# Binder replacements against a Nannocystis Kazal-type domain protein

The target is a Kazal-type serine protease inhibitor domain-containing protein from Nannocystis sp.

Target sequence: MLSFAVAGCDAPPDPGPAAAQDREGEPVPGGPCLSSKECVVEEYCLTPEGECGREGLCTPVPAECDRTRAPVCSCDGGNFNNSCNAAQAKQSVDFAGNCPPPSCTSNAQCGATEYCATATGACGSTGACQARPVSCSGLWKPVCGCNGKTYANACKAAQVGVPVKFTGTC

Starting binder sequence: NKIPREDLERLLELFKKVFAAARELREGGSESYEEYLRNFEELFELAEKNGISLQEVMRLLREQ

Modelled complex:
């Protein structure tokens, strides 16, 4: 907008579009970007859902988010309660829903509080990293772990990172 | 690629709406975030449809 660039008096958009300095290396508020390094402080390079790594726009980091539960998986594989929370962490959304757990063949491929969970009876197969339960009931519903040990219930086996071979005592 | 005049006008309009929503977002209005996302996603999709980068759309906006 030519009058926008010249006038600047009426409620113009942010100082970016018409009068934006386009000297190489200087960030432009709200301008196109390929990485957050191209954005002013308090902005990040937002890409549309599913377009990780594409050209985006420098977008203000939201100061506050409501507590809406609409889980998203960010472009770097983070789980967030909603897209606004991802934006607070300067992350664009890859897709709606939680990130899929990484696949694994051993506990060593999972985080320190996770284990490689396989389906019951599928010991030694490819599994998915799952969180280890923090606490378990004392309920007696025994399972035989893939390590040949009996556990009081499946939660107790998972707590120590052992997938279930079958229900019941070994 | 030649951009239909209708699409070019819509691209410029959407970019203006995105900047207006960004201004409100900077002022601490959290309700502006969804408006920003909606307009930005439409802008991106229309730009992709027409094979034009957001940088080029911004350049055209500044030439008005």

All structures and binding effects here are computed predictions, and none has been measured.

## L54A

L54, in the binder's third helix, rests against target P32, E55 and L57 and makes a backbone hydrogen bond to E55. With alanine there, predicted binding is weaker, and the starting design remains the running best. The variant cannot be placed on the target with confidence. Alanine can still make backbone hydrogen bonds, so the likely loss is leucine's nonpolar bulk.

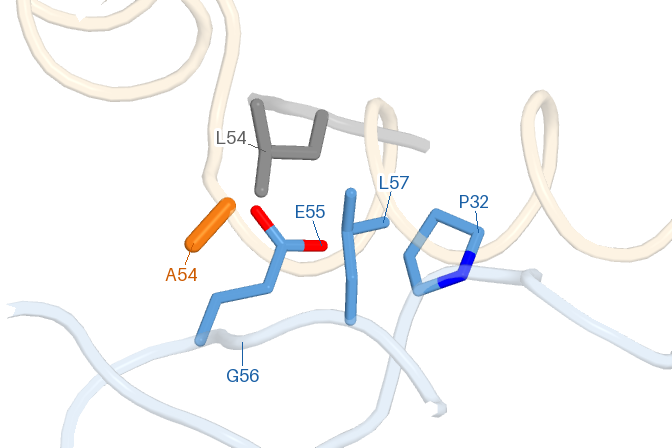
Binder L54A overlaid on the earlier pose, with the old side chain gray, the new one orange, and target P32, E55, G56 and L57 blue. Each close-up shows one of several predicted models, with close polar atoms joined by dashes; the text counts only contacts that most of the models share.

## F19L and M58L

Binder F19, in the first helix, lies against target G30, while M58, in the third, touches target P32. The variant is predicted to bind better and becomes the running best. Each leucine keeps its predecessor's partner. Leucine may fit this glycine and proline stretch more neatly, but the contacts show no clear cause, and neither replacement can be credited alone.

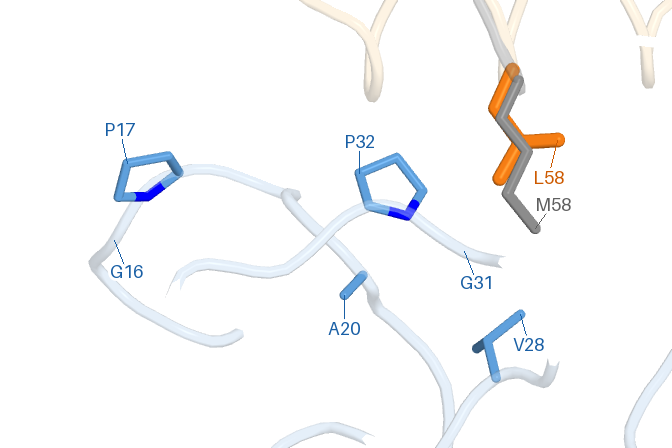
Binder M58L with target V28, G31 and P32 nearby.

## Y33H and F40L

Both positions are in the binder's second helix. Y33 hydrogen-bonds to target Y44 and touches P62 and A87, while F40 covers target L46, T47, P48, G56 and L57. Together the replacements are predicted to be harmful, and they are dropped.

H33 reaches target P60 and P62, and L40 keeps only L46 and L57. The binder shifts, gaining some contacts elsewhere but breaking the salt bridge from its E48 to target R54. Lost coverage probably matters, though the blame cannot be divided.

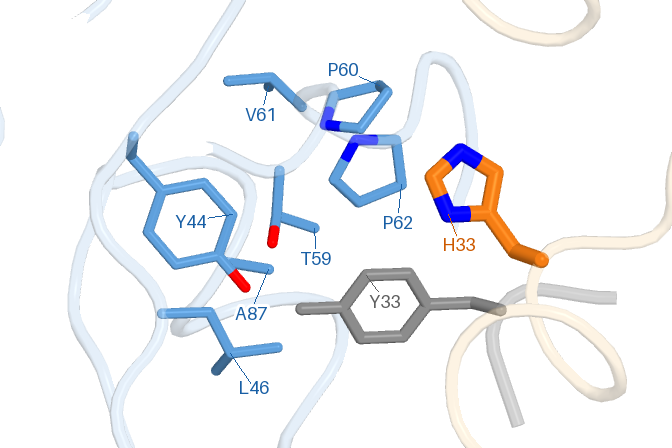
Binder Y33H among target Y44, P60, P62 and A87.

## A22M

Binder A22, in the first helix, sits against target P60. Methionine here is predicted to destabilize the complex, so alanine stays. No reliable bound arrangement emerges. A plausible reading is that the helix passes too close to the target to accommodate a long side chain.

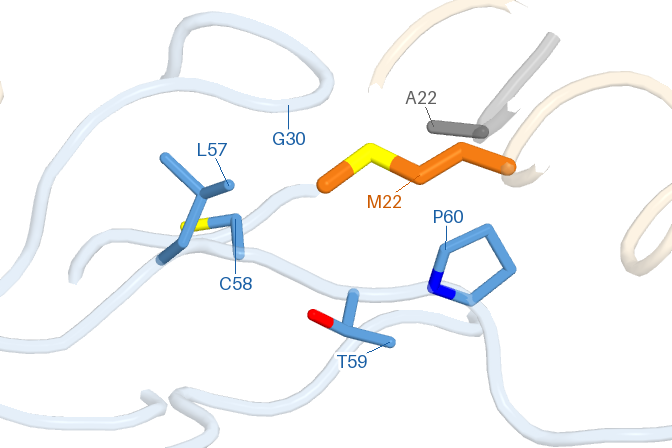
Binder A22M near target L57, C58, T59 and P60.

## E48M

E48, in the binder's second helix, forms a salt bridge with target R54 but also lies near the like charge of target E51. By the model, the methionine variant is less likely to bind, and it is set aside.

M48 only grazes those target residues, and binder Y33 loses touch with target A87. Removing the charge should relieve the repulsion, but it also sacrifices the salt bridge, which seems to be worth more.

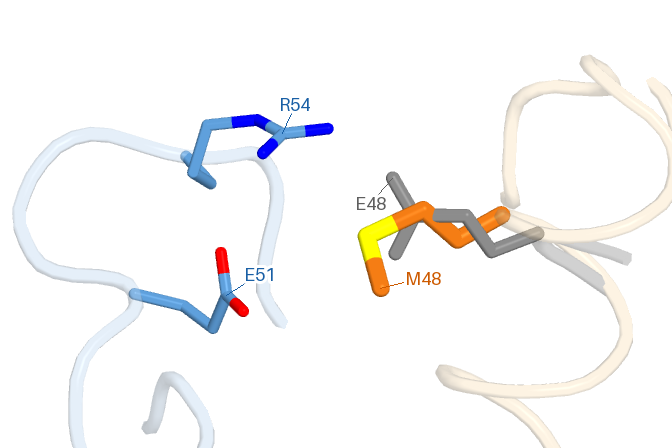
Binder M48 replacing E48 beside target E51 and R54.

## Y33W and E41Q

Binder Y33 contacts target Y44, P62 and A87, whereas E41, further along the same helix, just brushes target P48 and E49. Predicted binding is stronger with this pair, which joins the running best.

W33 spreads across target T59, P62, S83, C84 and A87, with a hydrogen bond to S83 in place of the one to Y44. Q41 remains peripheral. The larger ring offers more packing surface, and glutamine removes a negative charge near target E49, so either could contribute.

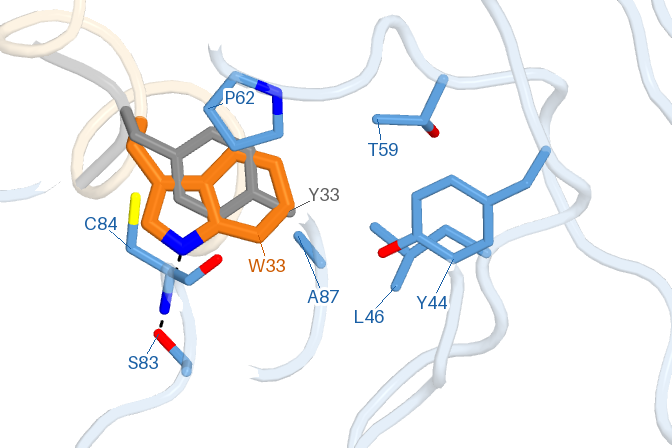
Binder Y33W with target Y44, T59, P62, S83, C84 and A87.

## F15I, F40W and L54Y

These replacements span the binder's three helices. F15 touches target L57, F40 covers the patch around target L46, P48 and L57, and L54 meets target P32, E55 and L57. The variant is predicted to bind far worse, and none of it is kept.

The model finds no convincing placement. All three original residues converge on target L57, so reshaping them together may spoil a shared fit, although no single culprit can be identified.

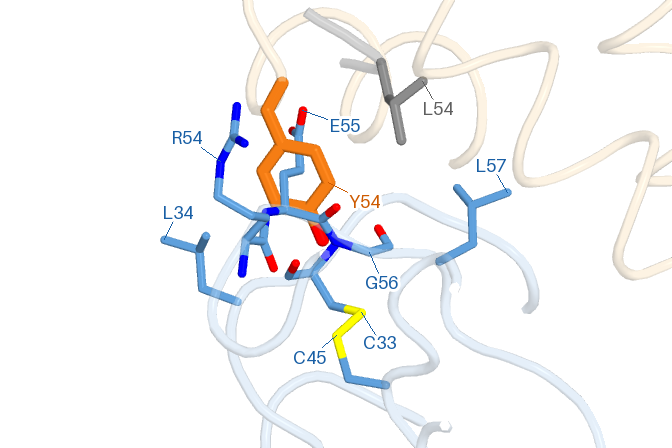
Binder L54Y superimposed on the earlier pose, near target L34, R54, E55, G56 and L57.

## Y36K and F40L

In the binder's second helix, Y36 touches target L46 and T59 and hydrogen-bonds to T59. F40 lies a turn away, over target L46, P48 and their neighbors. The pair is predicted to destabilize the complex severely, leaving the running best unchanged.

The bound position becomes uncertain. Lysine may be a poor substitute for a ring on this largely nonpolar surface, but the accompanying F40L prevents a firm assignment.

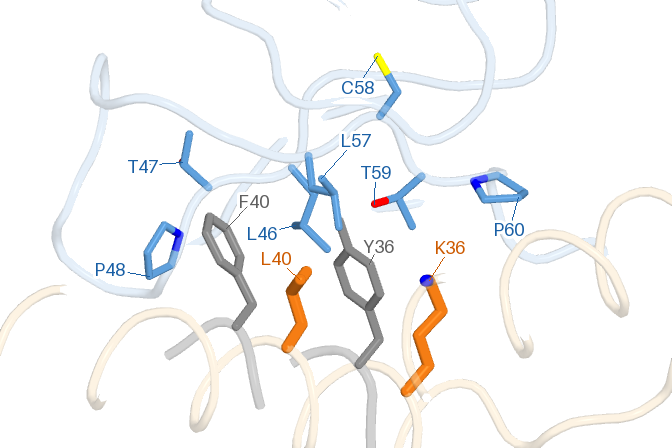
Binder Y36K and F40L facing target L46, P48, L57 and T59.

## R62F

R62, near the end of the binder's third helix, has no lasting contact with the target. Phenylalanine is predicted to be harmful here, so arginine is retained. F62 makes only glancing contact with target D14, and the contacts do not explain the decline.

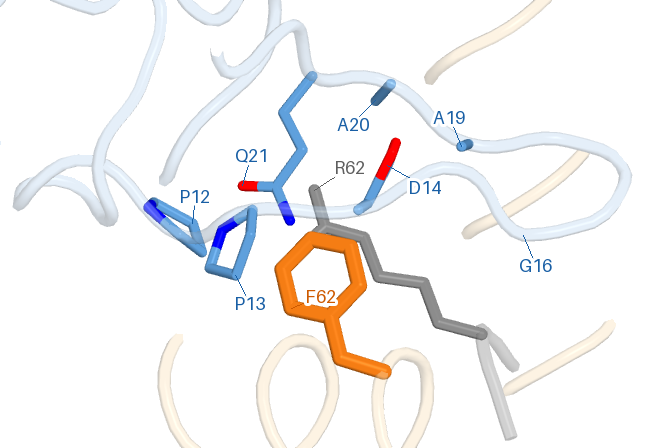
Binder R62F near target P12, P13 and D14.

## L54R

This replacement returns to binder L54, with its target partners P32, E55 and L57. Predicted binding is much weaker, and leucine stays. No trustworthy pose is obtained, even though arginine might seem a natural partner for target E55. Taken with L54A, this suggests that the site needs a nonpolar side chain of about leucine's size.

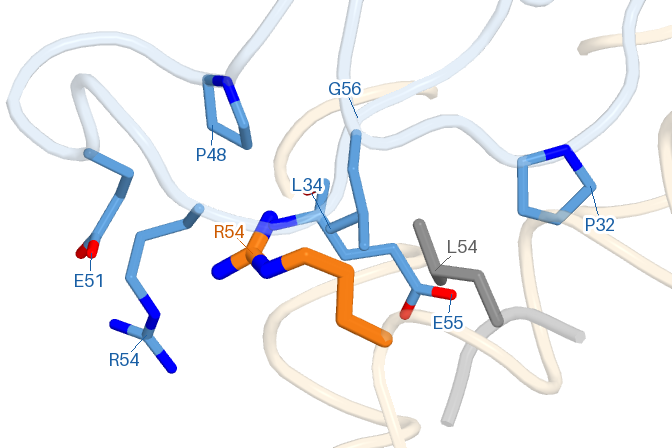
Binder L54R laid over the earlier pose, with target P32, E51, R54 and E55.

## E48R

Binder E48 is still paired with target R54. Reversing its charge is predicted to stabilize the complex, and R48 is carried forward.

The arginine forms a salt bridge with target E51 instead. Binder F44 leaves E51 for target E55, G56 and L57, while binder Y36 and F40 give up target L46 and G56, respectively. Either charge can evidently find a partner here, which methionine could not. The positive one may do better because it turns the nearby E51 from a repulsion into an attraction.

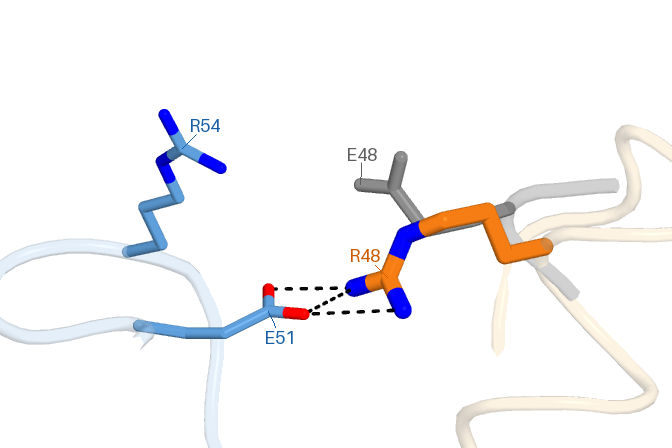
Binder E48R alongside target E51 and R54.

## L25M, R26A and G29R

Binder L25 and R26, late in the first helix, both touch target P60, and R26 also forms a salt bridge with target E43. G29, in the following loop, has no consistent partner. Predicted binding is about the same, so the running best stands.

M25 and A26 both keep P60, R29 finds no steady contact, and binder F15 gains target P32. The lost salt bridge appears dispensable, unless the other changes compensate.

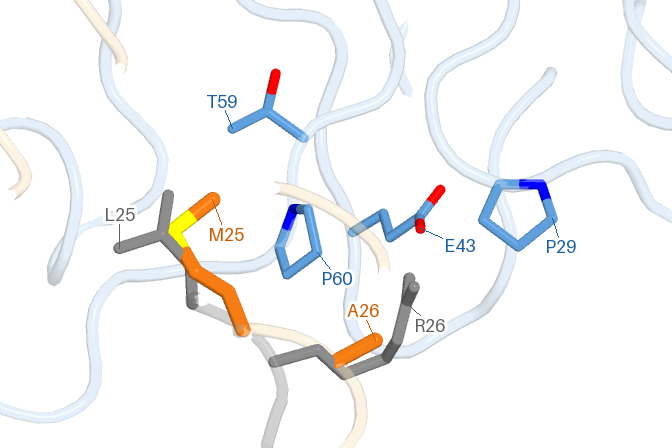
Binder L25M and R26A near target P29, E43 and P60.

## Y36L

In the running best, binder Y36 both leans on target T59 and hydrogen-bonds to it. The leucine variant is far less likely to bind, by the model, and is discarded.

L36 still touches T59, but its side chain cannot make the hydrogen bond. Binder W33 also loses its bond to target S83, and nearby packing rearranges. Tyrosine's ring and hydroxyl probably position this helix in a way that nonpolar contact alone cannot.

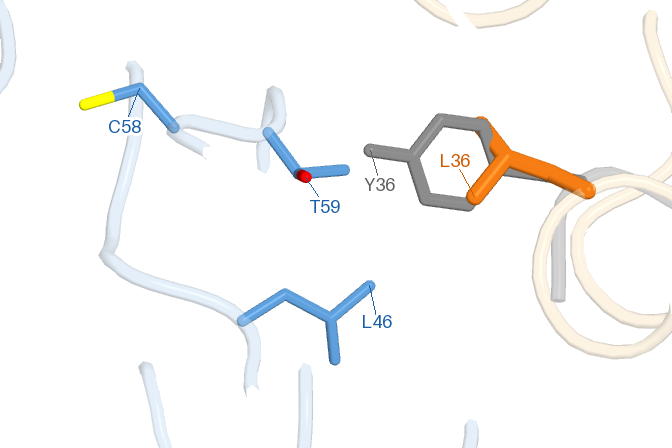
Binder Y36L next to target L46, C58 and T59.

## L25M

Binder L25, which contacts target P60, now changes on its own. The replacement is predicted to be harmless but offers no gain, so it is not adopted here. Methionine touches the same proline, suggesting that either nonpolar side chain serves.

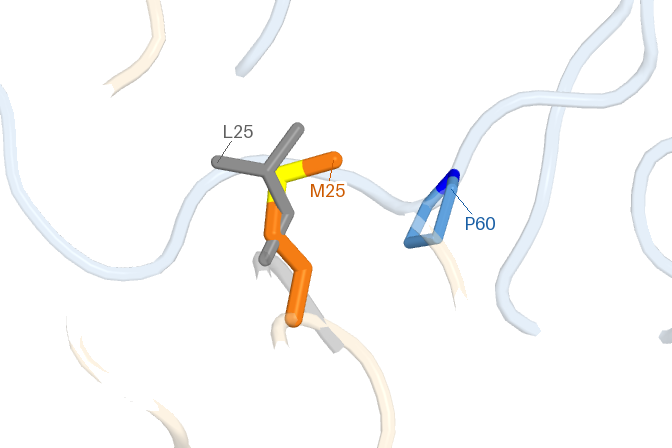
Binder L25M beside target P60.

## K17R

K17, in the binder's first helix, does not regularly touch the target. Predicted binding is essentially unchanged, and lysine stays. Arginine also lacks a partner and preserves the charge, which probably explains the indifference.

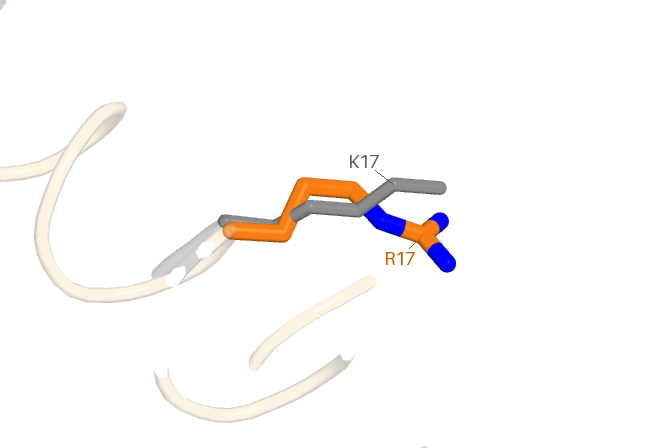
Binder K17R, with no target residue close enough to be drawn.

## W33S

Binder W33 spans target L46, T59, P62, S83, C84 and A87 and hydrogen-bonds to S83. With serine, the variant is predicted to bind much worse, so tryptophan is kept. The model cannot settle on a dependable pose. This lone replacement points to the large ring as an anchor, covering a surface that serine is too short to span.

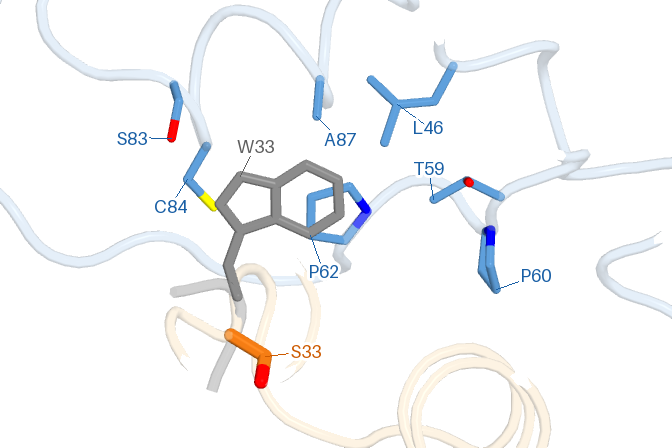
Binder W33S overlaid on the earlier pose, with target T59, P62, S83, C84 and A87.

## R26A and G51K

Binder R26 pairs with target E43 and touches P60, while G51, in the loop before the third helix, makes no persistent contact. The combination is predicted to be neutral, and the running best is unchanged. A26 retains P60 and K51 gains no partner. Again, the salt bridge to E43 seems to add little.

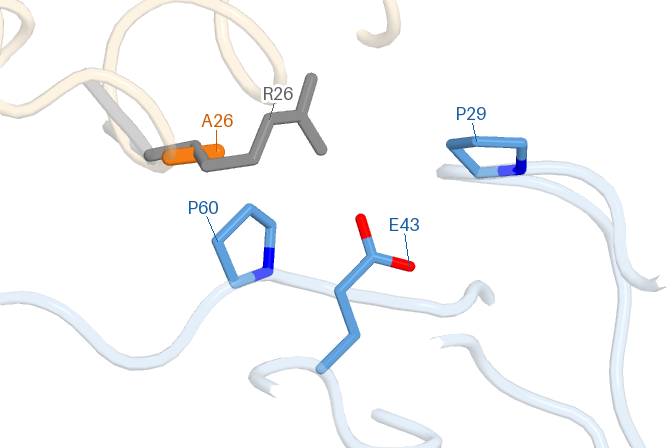
Binder R26A with target P29, E43 and P60.

## L25M, R26A and F40A

Binder L25 and R26 meet target P60, R26 bridges to target E43, and F40 covers target L46, T47, P48 and L57. This variant is predicted to bind better, and all three replacements enter the running best.

A40 hardly reaches the target, but binder F44 now covers the patch, adding target L46 while releasing E55. M25 keeps P60, binder A22 and A26 gain target P29, and F15 gains target P32, although W33 loses L46. Alanine may leave F44 room to settle. The earlier neutral results with L25M and R26A make F40A a plausible contributor, but it is never tested alone.

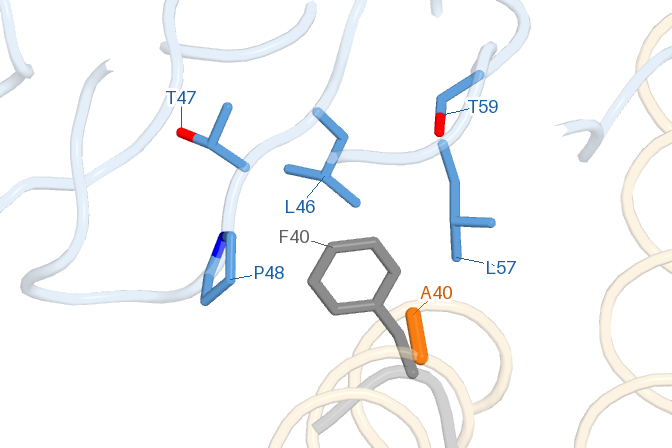
Binder F40A opposite target L46, T47, P48 and L57.

## A26F and W33T

Binder A26 touches target P29 and P60, and W33 covers target T59, P62, C84 and A87 while bonding to S83. Predicted binding is weaker, and neither replacement is retained.

F26 contacts target V40 and E43 instead, and binder A22 loses P29. T33 keeps only P62 and C84, though binder L37 picks up target S83. The smaller footprint at 33 fits the W33S result, but bulk at 26 may also interfere.

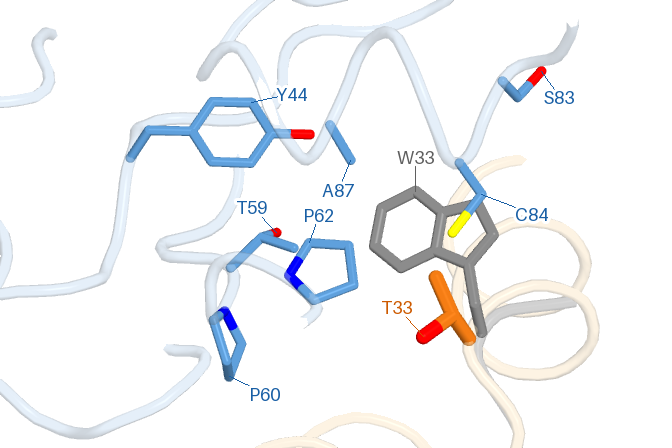
Binder W33T near target T59, P62, S83, C84 and A87.

## The final design

The overall best carries F19L, L25M, R26A, Y33W, F40A, E41Q, E48R and M58L. It is predicted to bind far better than the starting design, with a confidently modelled interface.

Final binder sequence: NKIPREDLERLLELFKKVLAAAREMAEGGSESWEEYLRNAQELFELARKNGISLQEVLRLLREQ

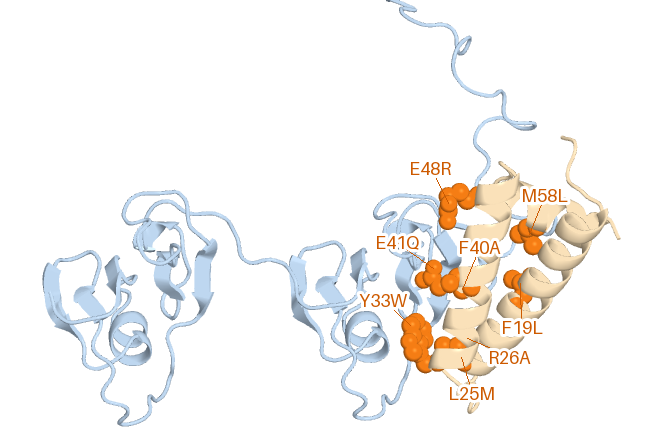
The final complex, with the target pale blue, the binder pale orange and side chains that differ from the start as orange spheres.

## What this target wants from a binder

The predictions favor a mostly nonpolar face with a few well-placed polar groups. On the binder's second helix, that means a large aromatic at 33 over target P62 and S83 to A87, and tyrosine at 36 bonding to target T59. F44 covers the target's L46, P48 and L57 patch, with alanine accepted beside it at 40. At 48, arginine pairing with target E51 is preferred.

The binder's first helix offers nonpolar F15 and L19 to target L57, P32 and G30. Near target P29 and P60, the predictions favor a small residue at 22, leucine or methionine at 25, and no particular need for a salt bridge from 26. On the third helix, leucine at 54 fits against target P32 and L57, supported by Q55 and L58 at P32.

The model argues against small polar residues at binder position 33, leucine at 36, a long side chain at 22, methionine at 48, alanine or arginine at 54, and phenylalanine at 62.